The starting design was a nanobody (VHH) directed at a phage protein from Gammaproteobacteria.

Target sequence: MTDQQDDFMTEETLIETVKNQIEDGSPVAVKETLMRLVMTGNPREDAIEMMACALAVEVFDVMKNGAEFNQKRYKENLESLPDMSFMGDE

Starting design: QVQLQESGGGLVQAGGSLRLSCVASGRISSSSIMVWFRQAPGKERKFVAAIYDEGTLYAESVKGRFTISRDNAKNTVHLQMNSLKPEDTAVYYCHSLDIQTGEQYWGKGTQVTVSS

Co-folded model of the target and the binder:
């Protein structure tokens, strides 16, 4: 019996989106962040999961708060990884 | 450039129903979330509902009363609004967000007015 899951913006969807960004090379910060995290000792899969959390912040801020997708904040949060404080400071 | 056009707003009595439509003039990518927001006069824009692929998300205040759906063949998103309340009165905006590129588009809005 397979687990019931919310079909909206699952972790798997966000991870696949980050993988597509890596493949496209856009935004550049995504590929740069992956390389940095891997070179500093994080497994590729863990790096991608952390990057998906940064993407999730923007996606859910748009939906929950009526904000616009903030490209600058996305870049800054990617650059802060593996520091995840942007996820749950409150 | 994608242009979004909402329709289906109007005046309705409390307890009534309306169906909003949002038609895109250009191709909406498969990585796009389609979102309904609403904004009452003097208030901040608030999330109502979103659809990505077949997954949906609703604001708590509309859950069970509103249903978002997508017709990819017609490049259209719908918002079925049932059991309307005066507090649902707002301009309703359609929004497209491509989560891969960050590209965003907004419709001009459609007025929904619910009288008591």
């Amino acid at each position: 019996m397979t687990d019931q899951q919310d079909d909206f913006m699952t972790e798997e969807t966000l991870i696949e989106t980050v993988k597509n960004q890596i493949e496209d090379g856009s935004p550049v910060a995504v590929k740069e962040t992956l390389m940095r995290l891997v070179m500093t000792g994080n497994p590729r899969e863990d790096a991608i999961e952390m990057m998906a959390c940064a993407l999730a912040v923007e996606v859910f801020d748009v939906m929950k708060n009526g904000a616009e997708f903030n490209q600058k904040r996305y870049k800054e949060n990617l650059e802060s990884l593996p520091d995840m404080s942007f996820m749950g400071d409150e | 450039q994608v242009q979004l056009q909402e329709s289906g707003g109007g005046l309705v009595q409390a307890g009534g129903s309306l169906r909003l439509s949002c038609v895109a003039s250009g191709r909406i990518s498969s990585s796009s979330i389609m979102v309904w927001f609403r904004q009452a006069p003097g208030k901040e824009r608030k999330f109502v509902a979103a659809i990505y692929d077949e997954g949906t998300l609703y604001a708590e205040s509309v859950k069970g009363r509103f249903t978002i759906s997508r017709d990819n063949a017609k490049n259209t998103v719908h918002l079925q609004m049932n059991s309307l309340k005066p507090e649902d009165t707002a301009v309703y905006y359609c929004h497209s967000l491509d989560i891969q590129t960050g590209e965003q588009y907004w419709g001009k809005g459609t007025q929904v007015t619910v009288s008591s």

All structures and binding outcomes described here were computed, and none was measured. Residues are numbered sequentially along each chain, without an antibody numbering scheme.

The nanobody lay across the target's helices and adjoining loops. Its Ile33 in CDR1 and Ala50, Tyr52 and Leu57 in CDR2 gathered around target Phe8, while framework Phe37 and Phe47 covered target Val62 and Met63. In CDR3, Ile99 rested against target Met9, Thr17 and Val59, Gln100 hydrogen-bonded to target Gln21 and Asp24, and Leu97 and Gln104 met target Phe69.

## Trial 1

The Tyr52Thr, Gly55Arg and Gln100Leu variant was predicted to bind far more weakly than the starting design, which remained the incumbent. It could not be placed reliably, so its contacts were unknown. Threonine lacks the ring that had covered target Phe8, Met9 and Thr13, and a leucine side chain cannot hydrogen-bond to target Asp24, but no single mutation could be blamed.

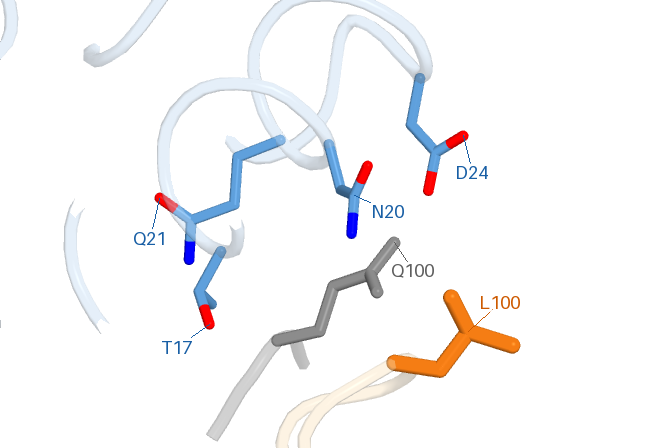
Gln100Leu is laid onto the earlier pose near target Gln21 and Asp24, with the old side chain gray, the new one orange and target residues blue. Dashes in these pictures mark polar contacts in a single prediction; the text counts only contacts that most of the models share.

## Trial 2

With Ile99Pro, Gln100Ala and Gln104Glu, the complex was expected to form far less readily. No dependable arrangement emerged. Possible costs included removing the amide near target Asp24 and putting a negative charge beside target Glu68.

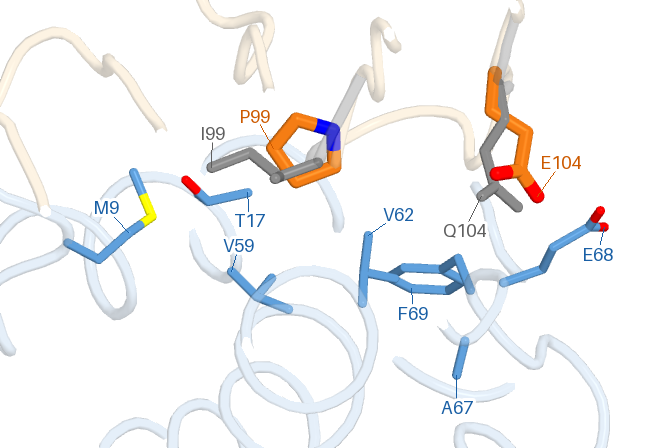
Ile99Pro and Gln104Glu are overlaid on the earlier pose with target Met9, Thr17, Val59, Glu68 and Phe69.

## Trial 3

After Leu57Trp, His95Phe and Gln104Trp, affinity was predicted to decrease sharply. The binder's position was uncertain. All three side chains grew, so crowding near target Phe8, Val62 or Phe69 was plausible.

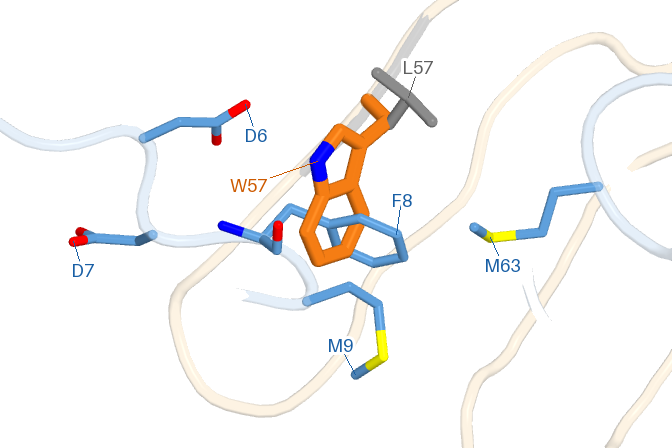
Leu57Trp is superimposed on the earlier pose beside target Phe8, Met9 and Met63.

## Trial 4

Predicted affinity for the Tyr52Phe, Gly102Thr and Glu103Arg variant went up greatly, and it became the incumbent. Where binder Gly102 had only grazed the target, threonine packed against target Phe69 and Tyr74 and hydrogen-bonded to Gln71 through both backbone and side chain. Binder Phe52 kept the tyrosine's partners, Arg103 just reached target Gln71, and Leu57 gained contact with target Gln5. The threonine offered the likeliest explanation, although its contribution was not isolated.

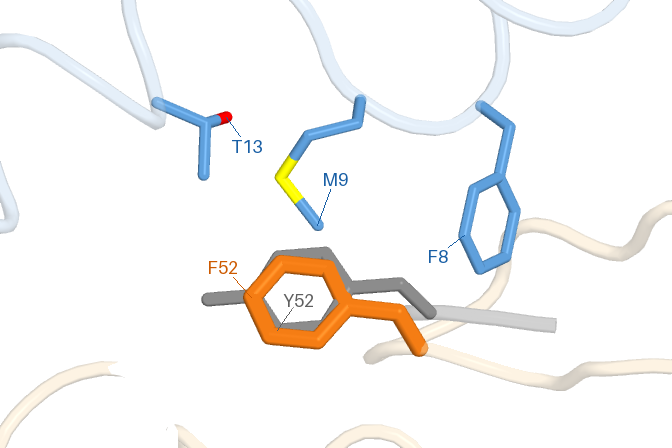
Tyr52Phe is shown with target Phe8, Met9 and Thr13.

## Trial 5

Modelled binding of the Ile99Pro, Thr102Gly and Gln104Ser variant was far weaker than the incumbent's. There was no trustworthy complex to inspect. Binder Thr102 and Gln104 had both leaned on target Phe69, and shrinking them together may have uncovered that ring.

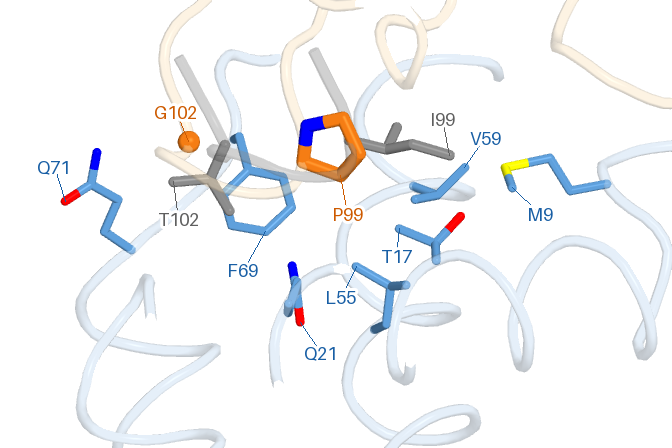
Ile99Pro and Thr102Gly appear with target Met9, Thr17, Gln21, Phe69 and Gln71.

## Trial 6

A binder carrying Phe52Tyr, Leu57Ser and Thr102Gly was predicted to form its complex much less readily. Its placement was unresolved. Two mutations restored starting residues, giving up the threonine beside target Phe69 and Tyr74, while serine offered less nonpolar surface for target Phe8. Either loss could have mattered.

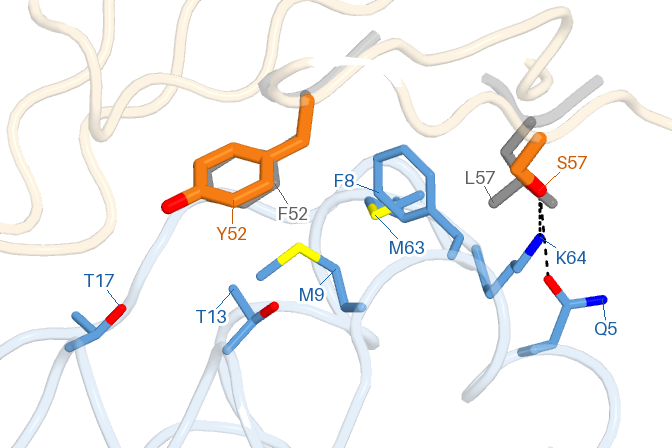
Phe52Tyr and Leu57Ser are drawn with target Gln5, Phe8, Met9, Thr13 and Met63.

## Trial 7

With Thr56Asp alone, computed affinity decreased steeply. Threonine had only brushed target Gln4 and Phe8, and aspartate made no lasting contact. Elsewhere, binder Ile33 and Ala50 came off target Phe8, and binder Arg45 lost its hydrogen bond to the target Gly66 backbone. The new charge may have shifted the fit, at a cost that fresh hydrogen bonds from binder Glu54 to target Thr10 and Thr13 did not repay.

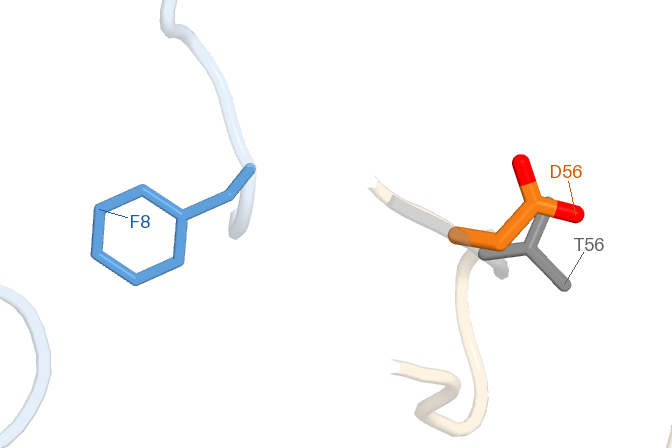
Thr56Asp is shown with target Phe8.

## Trial 8

Predicted affinity for the Leu57Asn variant went down. Leucine had rested against target Gln4, Gln5 and Phe8, whereas asparagine merely skimmed the surface, and the bond from binder Arg45 to target Gly66 disappeared. Although similar in size, a polar amide was probably a poorer partner for the phenyl ring.

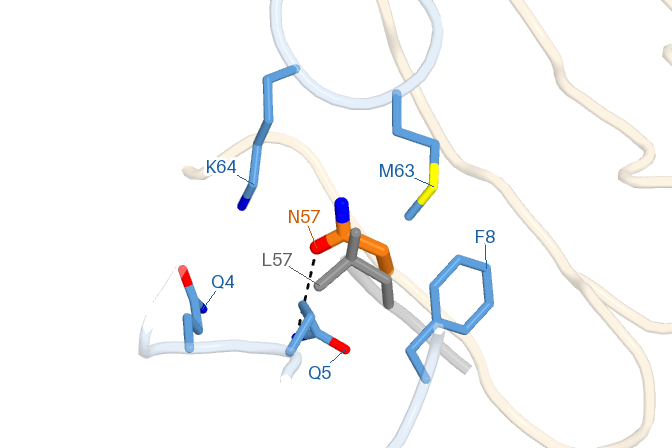
Leu57Asn appears beside target Gln4, Gln5, Phe8 and Met63.

## Trial 9

The Phe52Thr, Leu57Lys and Ile99Pro variant was computed to bind more weakly than the incumbent. Threonine hydrogen-bonded to the target Phe8 backbone but gave up Met9 and Thr13. Lysine lay against target Phe8 and Met63, and proline kept target Thr17 and Gln21 while losing Met9 and Val59. The lost packing seemingly outweighed the gains, which included a salt bridge from binder Arg45 to target Glu68.

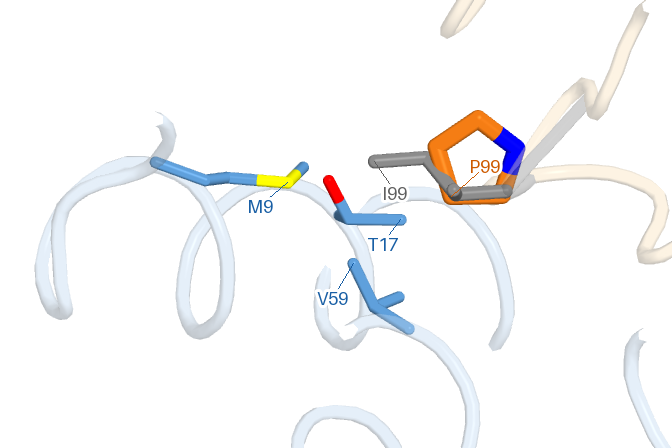
Ile99Pro is drawn with target Met9, Thr17 and Val59.

## Trial 10

With Leu57Trp by itself, the complex was expected to form far less readily. Tryptophan left target Gln4 and added Met9 and Met63, but binder Ile33 lost target Phe8 and binder Ile99 lost target Val59. The bulky indole may have made its own contacts by displacing other parts of the binder.

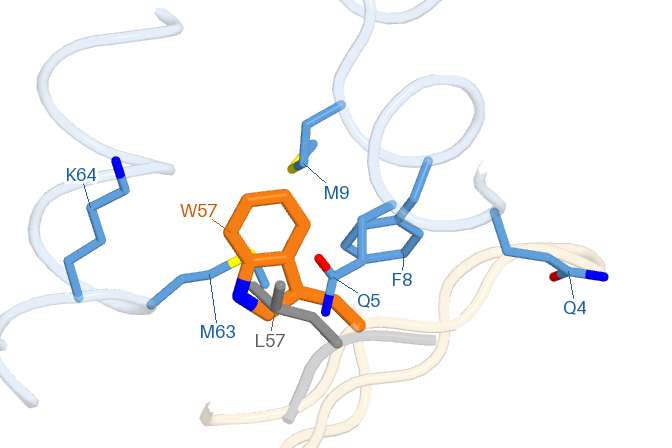
Leu57Trp is shown among target Gln4, Gln5, Phe8, Met9 and Met63.

## Trial 11

Following Gln104Ala, affinity was predicted to decrease greatly. Glutamine had lain along target Glu68 and Phe69 and hydrogen-bonded to the latter's backbone. Alanine, short and without a polar side chain, kept none of this, which probably explained the drop.

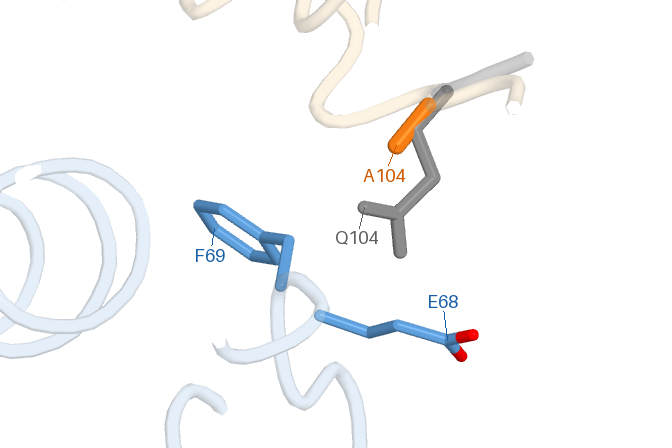
Gln104Ala appears with target Glu68 and Phe69.

## Trial 12

Predicted affinity for the Gly55Phe variant fell. The new ring packed against target Phe8, which glycine had scarcely reached, so the contacts did not explain the result.

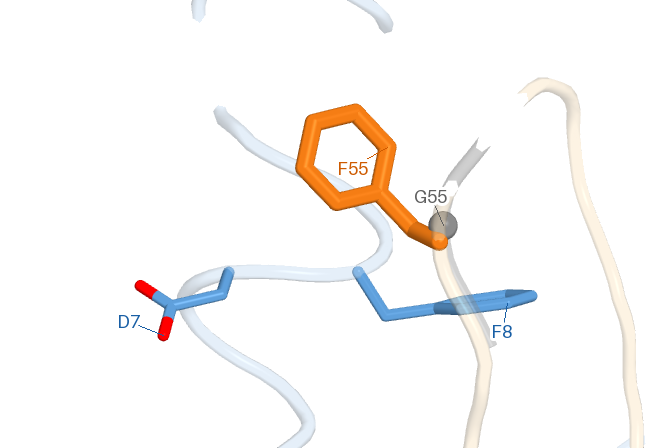
Gly55Phe is drawn beside target Asp7 and Phe8.

## Trial 13

Modelled binding of the Phe52Met variant was weaker than the incumbent's. Methionine retained target Phe8 and Met9 but lost Thr13, suggesting that a flexible chain covered this patch less fully than a flat ring.

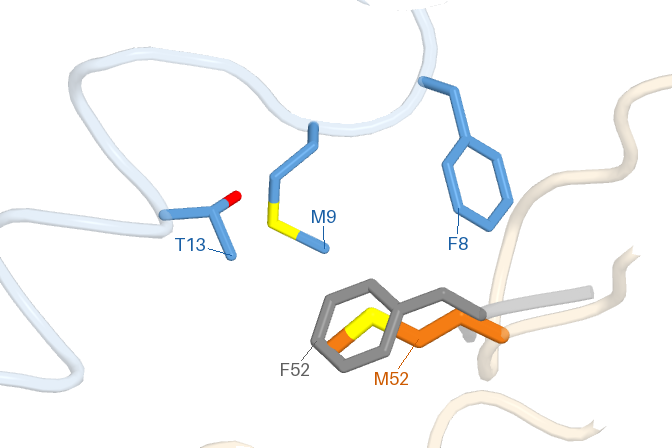
Phe52Met is shown with target Phe8, Met9 and Thr13.

## Trial 14

With Leu57Asp, Ile99Pro and Thr102Gly, the complex was predicted to form much less readily. No credible binding geometry was found. A carboxylate near target Phe8, a constrained CDR3 backbone and the missing threonine near target Phe69 could each have contributed.

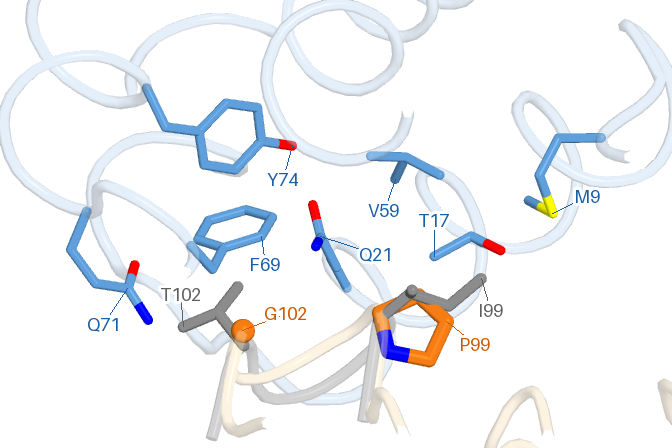
Ile99Pro and Thr102Gly appear with target Met9, Thr17, Val59, Phe69, Gln71 and Tyr74.

## Trial 15

After Leu57Asn, Gln100Leu and Thr102Gly, computed affinity decreased sharply. The complex was too uncertain to read. Leu57Asn had already been unfavorable alone, and the other mutations removed side chains that hydrogen-bonded to target Asp24 and Gln71, plausibly deepening the loss.

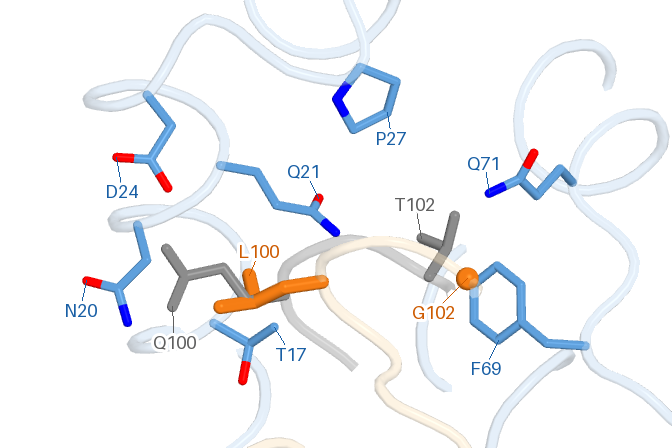
Gln100Leu and Thr102Gly are drawn with target Asn20, Gln21, Asp24, Phe69 and Gln71.

## Trial 16

Predicted affinity for the Ile51Thr, Thr56Ile and Ile99Leu variant went down a long way. Binder positions 51 and 56 stayed at the fringe of the interface. Leu99 lost the isoleucine's contacts with target Met9 and Val59, and the neighbouring Gln100 lost its backbone bond to target Gln21. Side-chain branching may have mattered at 99, though indirect effects of the CDR2 mutations could not be excluded.

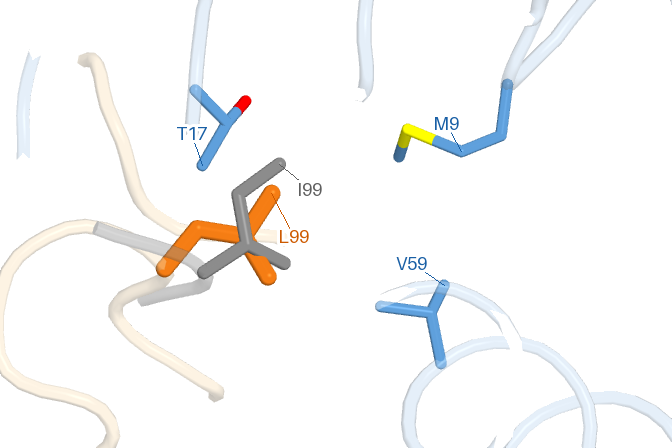
Ile99Leu is shown with target Met9, Thr17 and Val59.

## Trial 17

The Phe52Leu variant was predicted to bind far more weakly than the incumbent. Like methionine, leucine held target Phe8 and Met9 but missed Thr13, so hydrophobicity alone appeared insufficient. The contacts left unclear why leucine cost more.

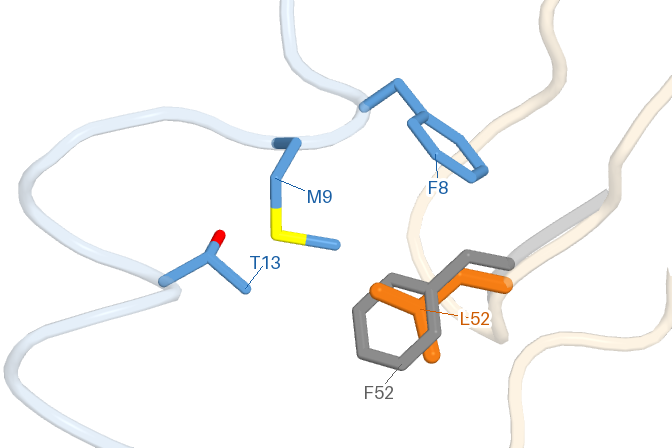
Phe52Leu appears beside target Phe8, Met9 and Thr13.

## Trial 18

With Gly55Arg alone, the complex was expected to form more readily, and this variant became the incumbent. Glycine had hardly met the target, whereas arginine packed against target Phe8 and hydrogen-bonded to its backbone and to target Thr13. Since phenylalanine here had supplied packing without benefit, the hydrogen bonds probably made the difference. The same mutation had been part of the unfavorable first trial, with other companions and on a different background.

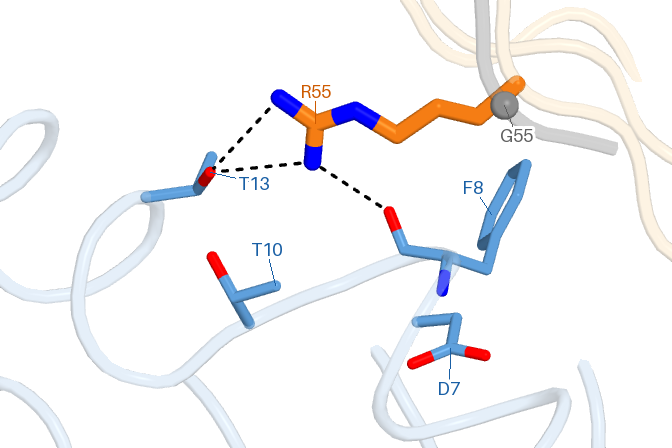
Gly55Arg is drawn with target Asp7, Phe8, Thr10 and Thr13.

## Trial 19

Following Leu97Ala, modelled affinity decreased greatly, and the incumbent stood. Leucine had pressed against target Phe69, while alanine had no persistent partner, presumably leaving a gap beside the ring.

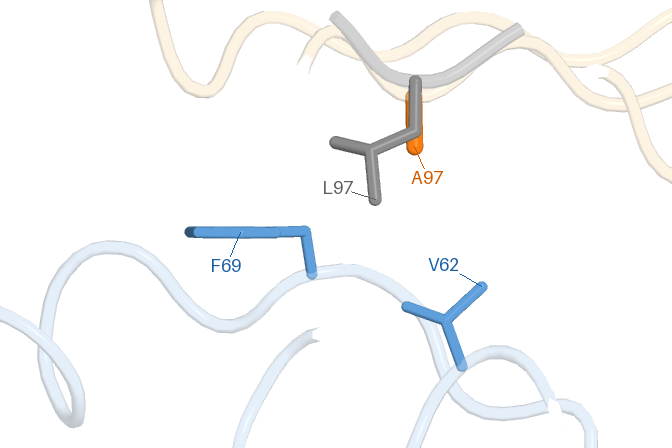
Leu97Ala is shown with target Val62 and Phe69.

## The resulting design and the target's preferences

The best design overall came from trial 18: QVQLQESGGGLVQAGGSLRLSCVASGRISSSSIMVWFRQAPGKERKFVAAIFDERTLYAESVKGRFTISRDNAKNTVHLQMNSLKPEDTAVYYCHSLDIQTTRQYWGKGTQVTVSS

It carried Tyr52Phe, Gly55Arg, Gly102Thr and Glu103Arg and was predicted to bind far better than the start, with moderate confidence in the modelled interface.

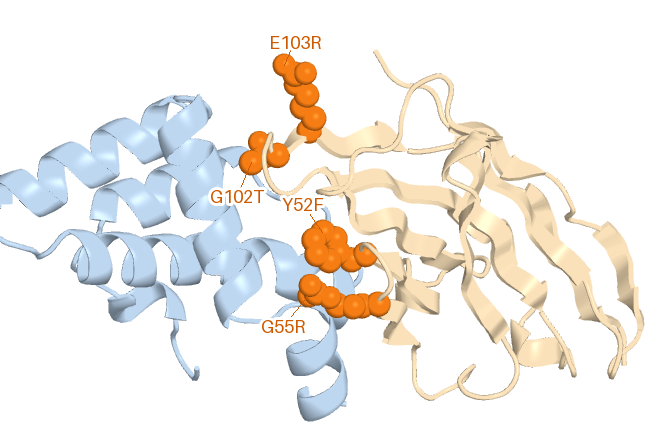
The whole final complex is shown with the target pale blue, the binder pale orange and side chains that differ from the start as orange spheres.

The predictions favored close packing around target Phe8 and Phe69, supported by hydrogen bonds. On the Phe8 side, the preferred binder residues were a phenylalanine at 52 that also reached target Thr13, a long hydrogen-bond donor, arginine, at 55, and a medium-sized hydrophobe, leucine, at 57. On the Phe69 side, they were leucine at 97 for packing, glutamine at 104 to reach the target backbone, and probably threonine at 102, which both packed and hydrogen-bonded.

Binder Ile99 and Gln100 seemed worth keeping for their contacts with the target helix bearing Thr17, Gln21 and Asp24, although, like position 102, they were only changed in combination. The framework aromatics Phe37 and Phe47 covered target Val62 and Met63 and were never varied.

The predictions argued against nonaromatic residues at binder position 52, phenylalanine at 55, aspartate at 56, polar or oversized residues at 57, and truncation to alanine at 97 or 104. Proline at 99 appeared only in unfavorable combinations. Added contacts generally brought no predicted benefit when existing packing was lost along the way.